User: How can a small binder satisfy a site that combines acidic helices, a proline-containing loop and a hydrophobic patch beside an arginine? The target is phosphoribosyl-ATP pyrophosphatase from a Planctomycetaceae bacterium.

Target: MTSDRHILAQLMTVIEDRKTNPPPRSYTTKLFDGGVAKIGEKITEEAAEVVEAAEQAEDDAGRQQLVHEAADLIYHLWVMLGHCGIPLEQVEQELAGRFGVSGLDEKAARQAHSPPPGGADD

Starting minibinder: SRERRRKEFKKNAEEFKKWLKEKLAEASSEEELQELIKDLLAFRQDMMLAMGITPSEFIAAFQ

Reply: The binder's first helix offers charged and aromatic side chains, while its second mixes hydrogen bonding with hydrophobic packing. All structures and binding changes here are computed predictions, not laboratory measurements. Each trial makes replacements in the template, the best binder so far, and only improvements carry forward.

User: Estimate whether D46Y improves, impairs or maintains binding.

Reply: It likely impairs binding greatly. Binder D46 forms a salt bridge with target R18 and hydrogen bonds with S26, T28 and the backbone of Y27 and T28. Tyrosine yields no reliable complex, probably because a bulky neutral ring cannot reproduce that network.

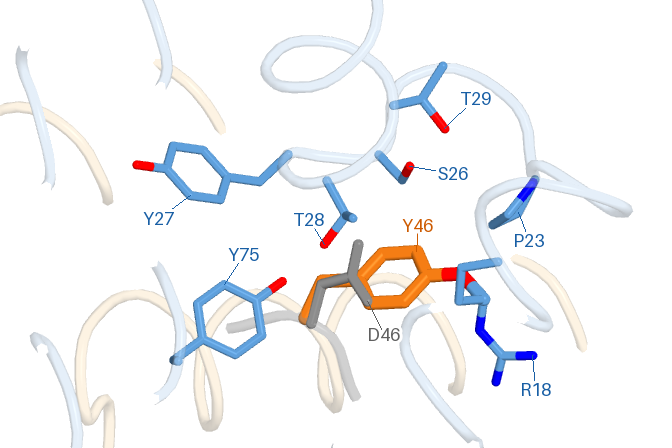
D46Y near target R18, S26, Y27 and T28, with the old side chain gray, the new orange and target residues blue. In every panel, a dashed line is a polar contact in that particular model; the text counts only contacts that most of the models share.

User: Is R5D+M51N harmful or helpful?

Reply: Neither, by prediction. Binder position 5 trades salt bridges with target E69 and D72 for a hydrogen bond to H68, close to the like charges of E46 and D72. Binder N51 loses methionine's packing against target Y27. New contacts, from binder R2 to target H68 and binder E8 to target Y27, may compensate.

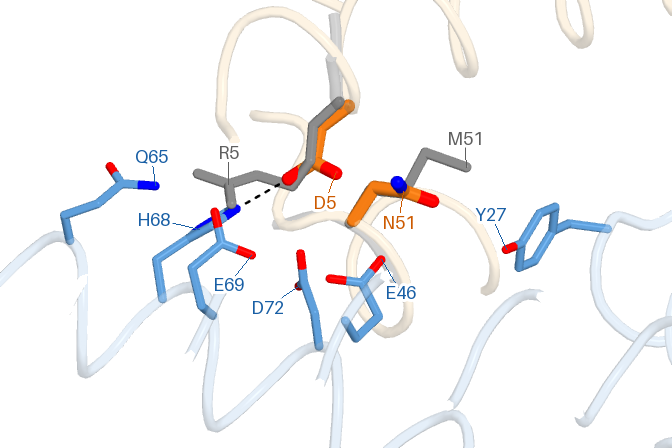
R5D+M51N near target Y27, H68, E69 and D72.

User: Is R5N+D39Y likely to make the binder stickier?

Reply: Yes, it is predicted to be stickier and becomes the template. Binder N5 gives up arginine's salt bridges for a hydrogen bond to target D72, while binder Y39 covers target P23 as well as P24. This trial alone cannot divide the credit.

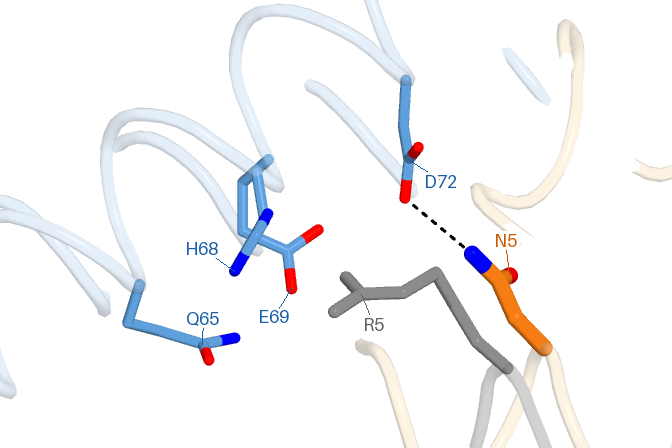
R5N near target E69 and D72.

User: Say what E15S+L49F does to the interaction.

Reply: It loosens the modelled interaction. Binder S15 loses the salt bridge to target K30, and binder F49 meets the same target residues as leucine: L11, V14 and Y75. Either the lost charge or the rigid ring could be responsible.

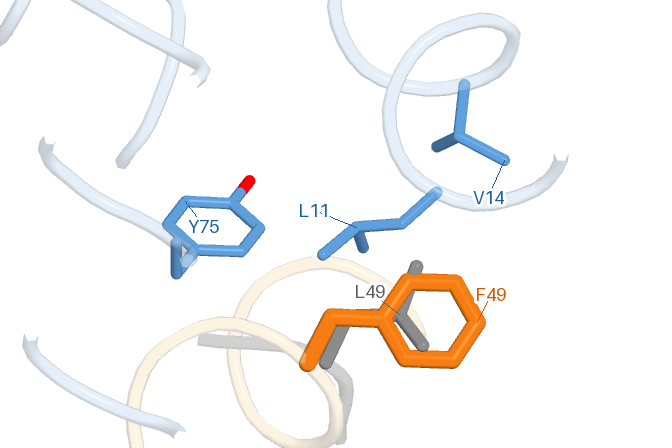
L49F near target L11, V14 and Y75.

User: Does D46T+A50M improve, impair or maintain binding?

Reply: Severe impairment is expected, and the binder has no dependable placement. Threonine removes the charge that pairs with target R18, and methionine may crowd target Y27 and Y75, where alanine fits.

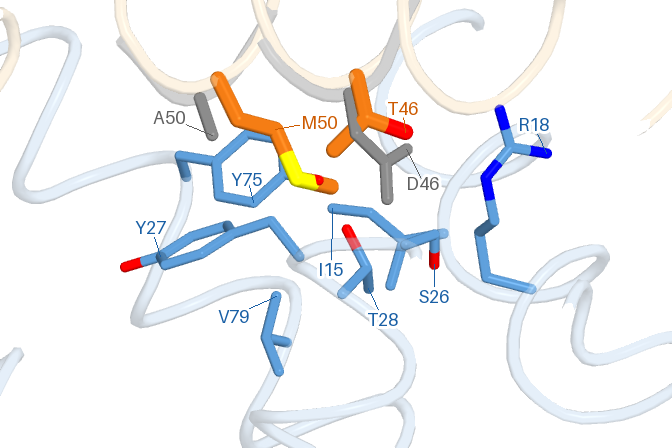
D46T+A50M laid onto the template's pose, near target R18, Y27, T28 and Y75.

User: Does Y39D help or harm?

Reply: Neither, in the prediction, so the template keeps Y39. Aspartate retains contact with target P24 but loses P23. Since this reversal matters little, R5N probably accounts for the earlier gain.

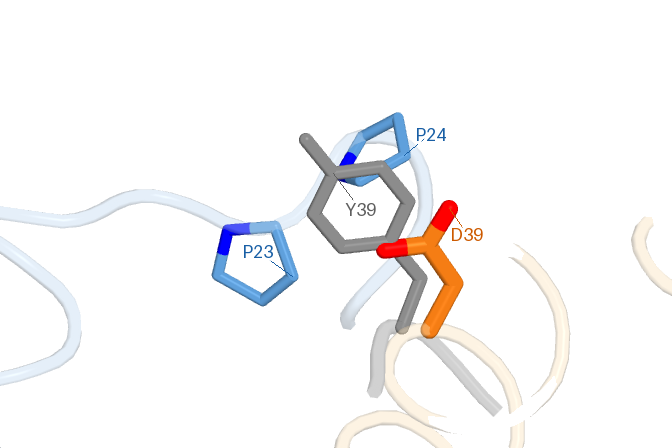
Y39D near target P23 and P24.

User: Would R4W+A50W make the binder stickier?

Reply: No, it is predicted to be far less sticky, with no trustworthy docking. Binder R4's salt bridges to target E45 and E49 depend on its charge, and tryptophan at binder position 50 probably overfills the space by target Y27 and Y75.

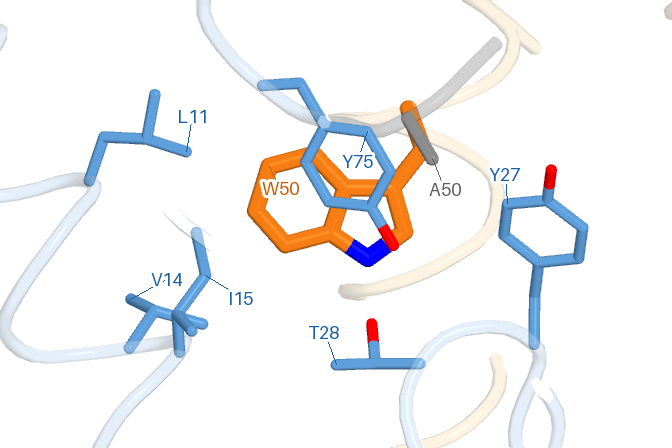
A50W near target Y27 and Y75.

User: What does N12W+I37L do to the interaction?

Reply: It tightens the predicted interaction, and both replacements enter the template. Binder N12's hydrogen bond to target K30 gives way to a broad ring lying against S26, Y27 and K30, although binder E15 loses its salt bridge. Binder position 37 has no consistent target contact either way, so W12 is the likelier contributor, though it is not tested alone.

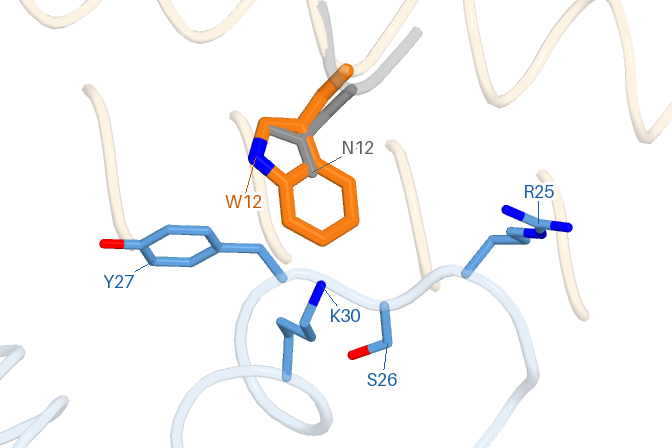
N12W near target S26, Y27 and K30.

User: Estimate the effect of F43L on binding.

Reply: It likely impairs binding sharply. Binder F43 only grazes target R25, and leucine rests against S26, but binder W12 loses its packing on target S26, Y27 and K30. Despite new hydrogen bonds to the target loop, the result suggests that phenylalanine supports its neighbours' fit.

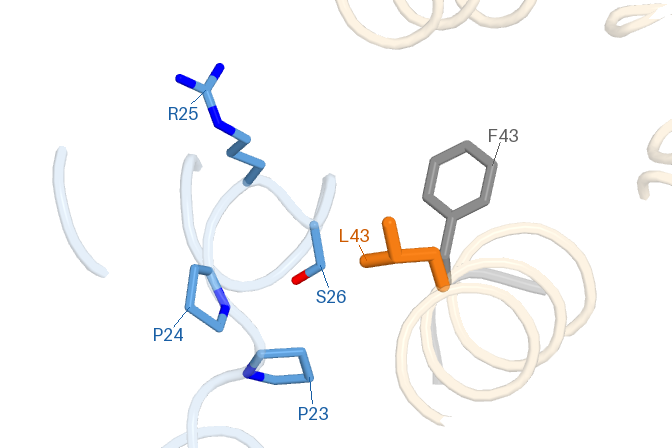
F43L near target R25 and S26.

User: Is Q45F harmful or helpful?

Reply: Very harmful, by prediction. Binder Q45 lies against target V14 and hydrogen bonds to R18. Phenylalanine cannot make that bond and merely brushes R18, suggesting that the polar tip matters.

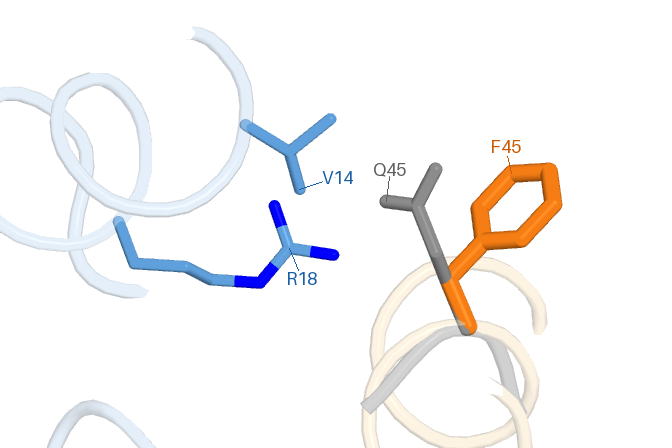
Q45F near target V14 and R18.

User: Is S1F+M47A likely to add stickiness?

Reply: No, the expected binding is much weaker. Binder F1 exchanges backbone hydrogen bonds to target E49 and E69 for packing on that largely acidic surface. Binder A47 loses methionine's contact with target Y27. Either loss could matter.

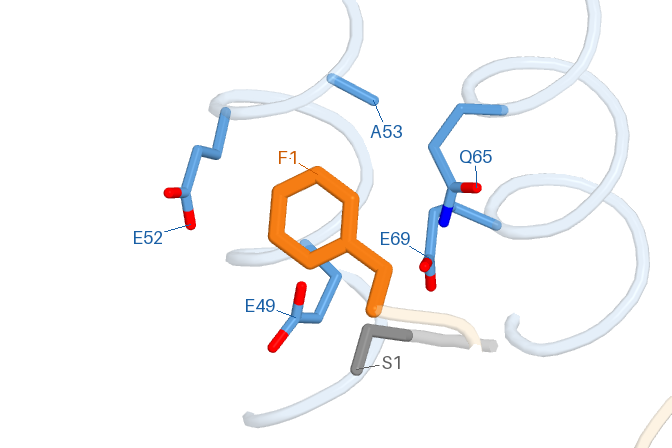
S1F near target E49, E52, A53, Q65 and E69.

User: Say what A50T does to the interaction.

Reply: It greatly loosens the computed interaction. Threonine still touches target Y27 and Y75, but binder D46 loses its links to target R18, S26 and the T28 backbone. Even a small branched side chain seems to displace this nearby network.

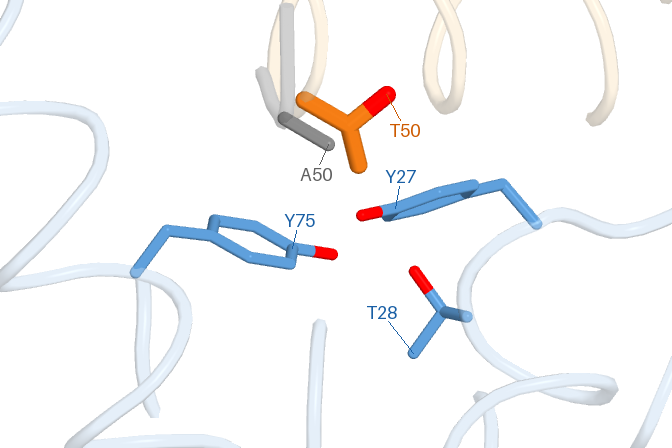
A50T near target Y27, T28 and Y75.

User: Does S1Y+R4N improve, impair or maintain binding?

Reply: It is predicted to impair binding badly. Binder Y1 rests on target Q65 and E69 without serine's backbone hydrogen bonds, and binder N4 loses the salt bridge to target E49. These acidic helices probably prefer the original polar pairings.

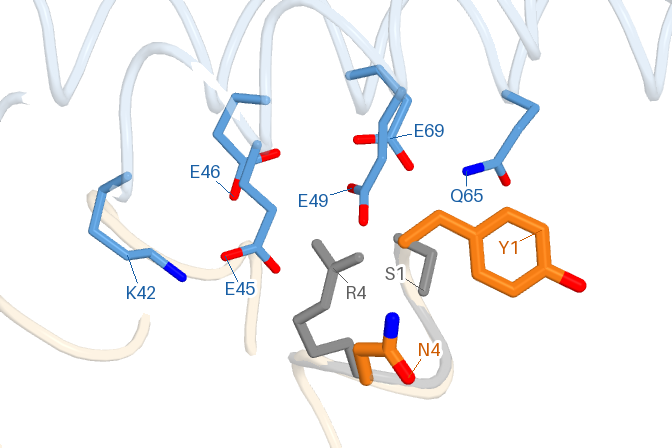
S1Y+R4N near target E49, Q65 and E69.

User: Does Y39M+A50R help or harm?

Reply: It harms predicted binding greatly, leaving the complex uncertain. Binder Y39 covers target P23 and P24, but its position tolerates aspartate. Suspicion therefore falls on the long arginine, in alanine's space beside target Y27 and Y75.

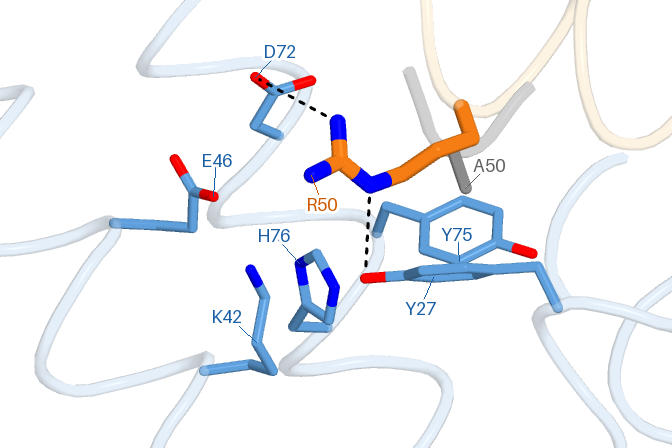
A50R near target Y27, D72 and Y75.

User: Would L49M make the binder stickier?

Reply: Yes, it is modelled as stickier and becomes the template. Methionine keeps leucine's contacts with target L11, V14 and Y75 and also reaches I15. Its flexible, unbranched chain probably follows this hydrophobic patch more closely.

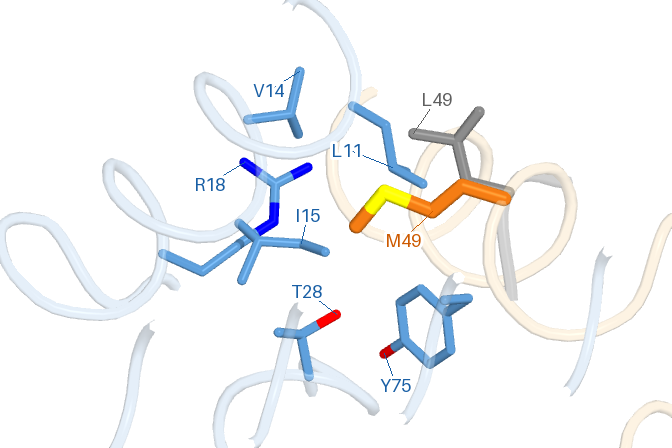
L49M near target L11, V14, I15 and Y75.

User: What does S1K+M49E do to the interaction?

Reply: It loosens the predicted interaction drastically, and no credible arrangement emerges. Glutamate would bury a charge against target L11, V14, I15 and Y75, a plausible cause. Lysine's effect on binder S1's backbone hydrogen bonds is unknown.

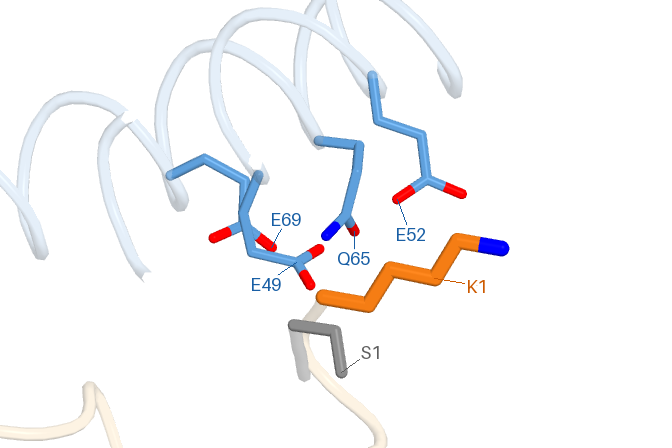
S1K near target E49 and E69.

User: Estimate how E8Q+F16V affects binding.

Reply: A large impairment is expected, with no reliable bound structure. Binder E8 only skims target Y27 and K42, whereas binder F16 leans on target R25. Losing that ring may matter more, but the replacements are not separated.

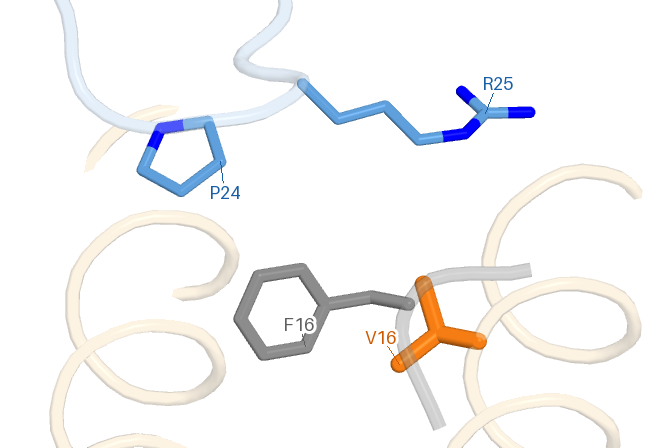
F16V near target P24 and R25.

User: Is R4H harmful or helpful?

Reply: Very harmful, as computed. Binder R4 forms salt bridges with target E45, E46 and E49, despite nearby K42. Histidine makes no lasting contact, probably because it is shorter and mostly uncharged.

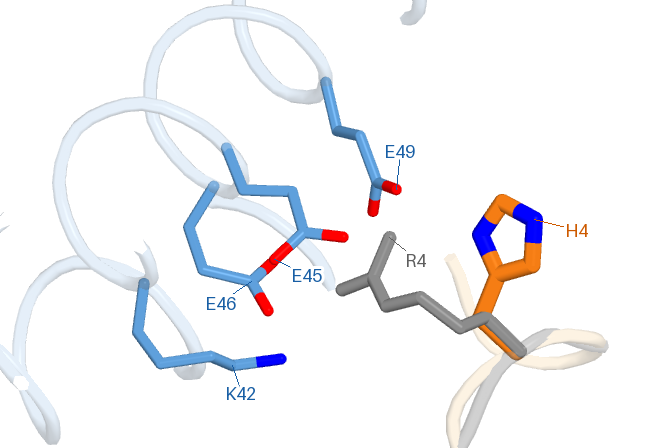
R4H near target K42, E45, E46 and E49.

User: Is F43M+A50D likely to make the binder stickier?

Reply: No, it is predicted to be far less sticky, and its placement is unresolved. Methionine removes the ring near target R25 that may support binder W12, while aspartate brings bulk and charge to target Y27 and Y75. Both could contribute.

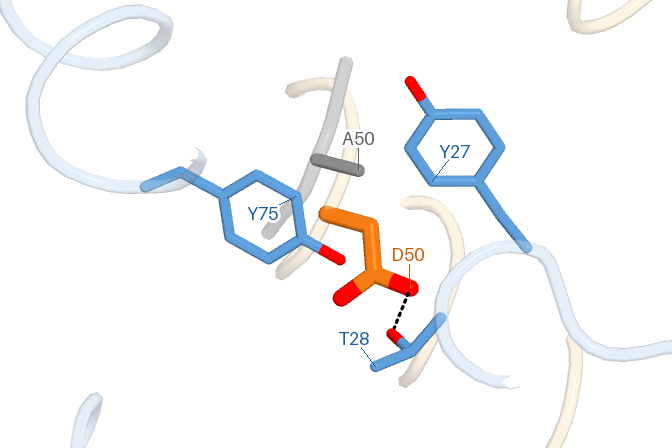
A50D near target Y27, T28 and Y75.

User: Which design is best overall?

Reply: The template carrying R5N+N12W+I37L+D39Y+L49M. It has a confidently modelled interface and is predicted to bind far better than the start.

Final design: SRERNRKEFKKWAEEFKKWLKEKLAEASSEEELQELLKYLLAFRQDMMMAMGITPSEFIAAFQ

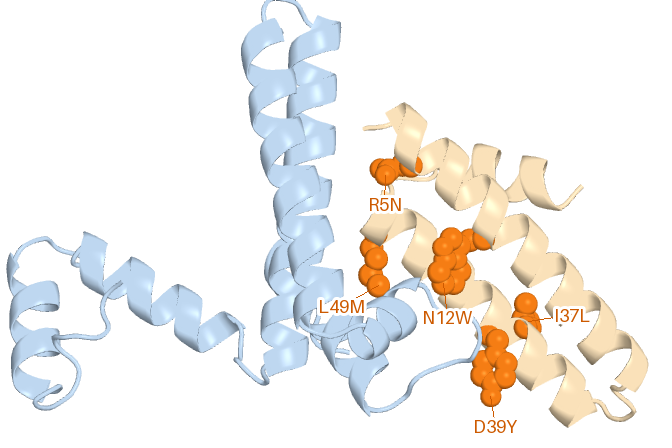
The final complex, with the target pale blue, the binder pale orange and side chains that differ from the start as orange spheres.

User: What does this target want from a binder?

Reply: The predictions favor a polar anchor surrounded by close packing. On the binder's second helix, aspartate at 46 engages target R18 and S26 through T28, with glutamine at 45 also holding R18. Flexible methionine at binder position 49 suits the hydrophobic patch, alanine at 50 leaves room for the anchor, and phenylalanine at 43 appears to give indirect support.

On the first helix, they favor arginine at 4 for the target's glutamates and asparagine at 5 for target D72. Evidence for binder S1, W12, F16 and M47 comes only from paired replacements, and position 39 accepts either tyrosine or aspartate. The predictions argue against enlarging binder position 50, putting aromatic rings at 45 or 46, removing the charge at 4 and, less certainly, adding a charge at 49.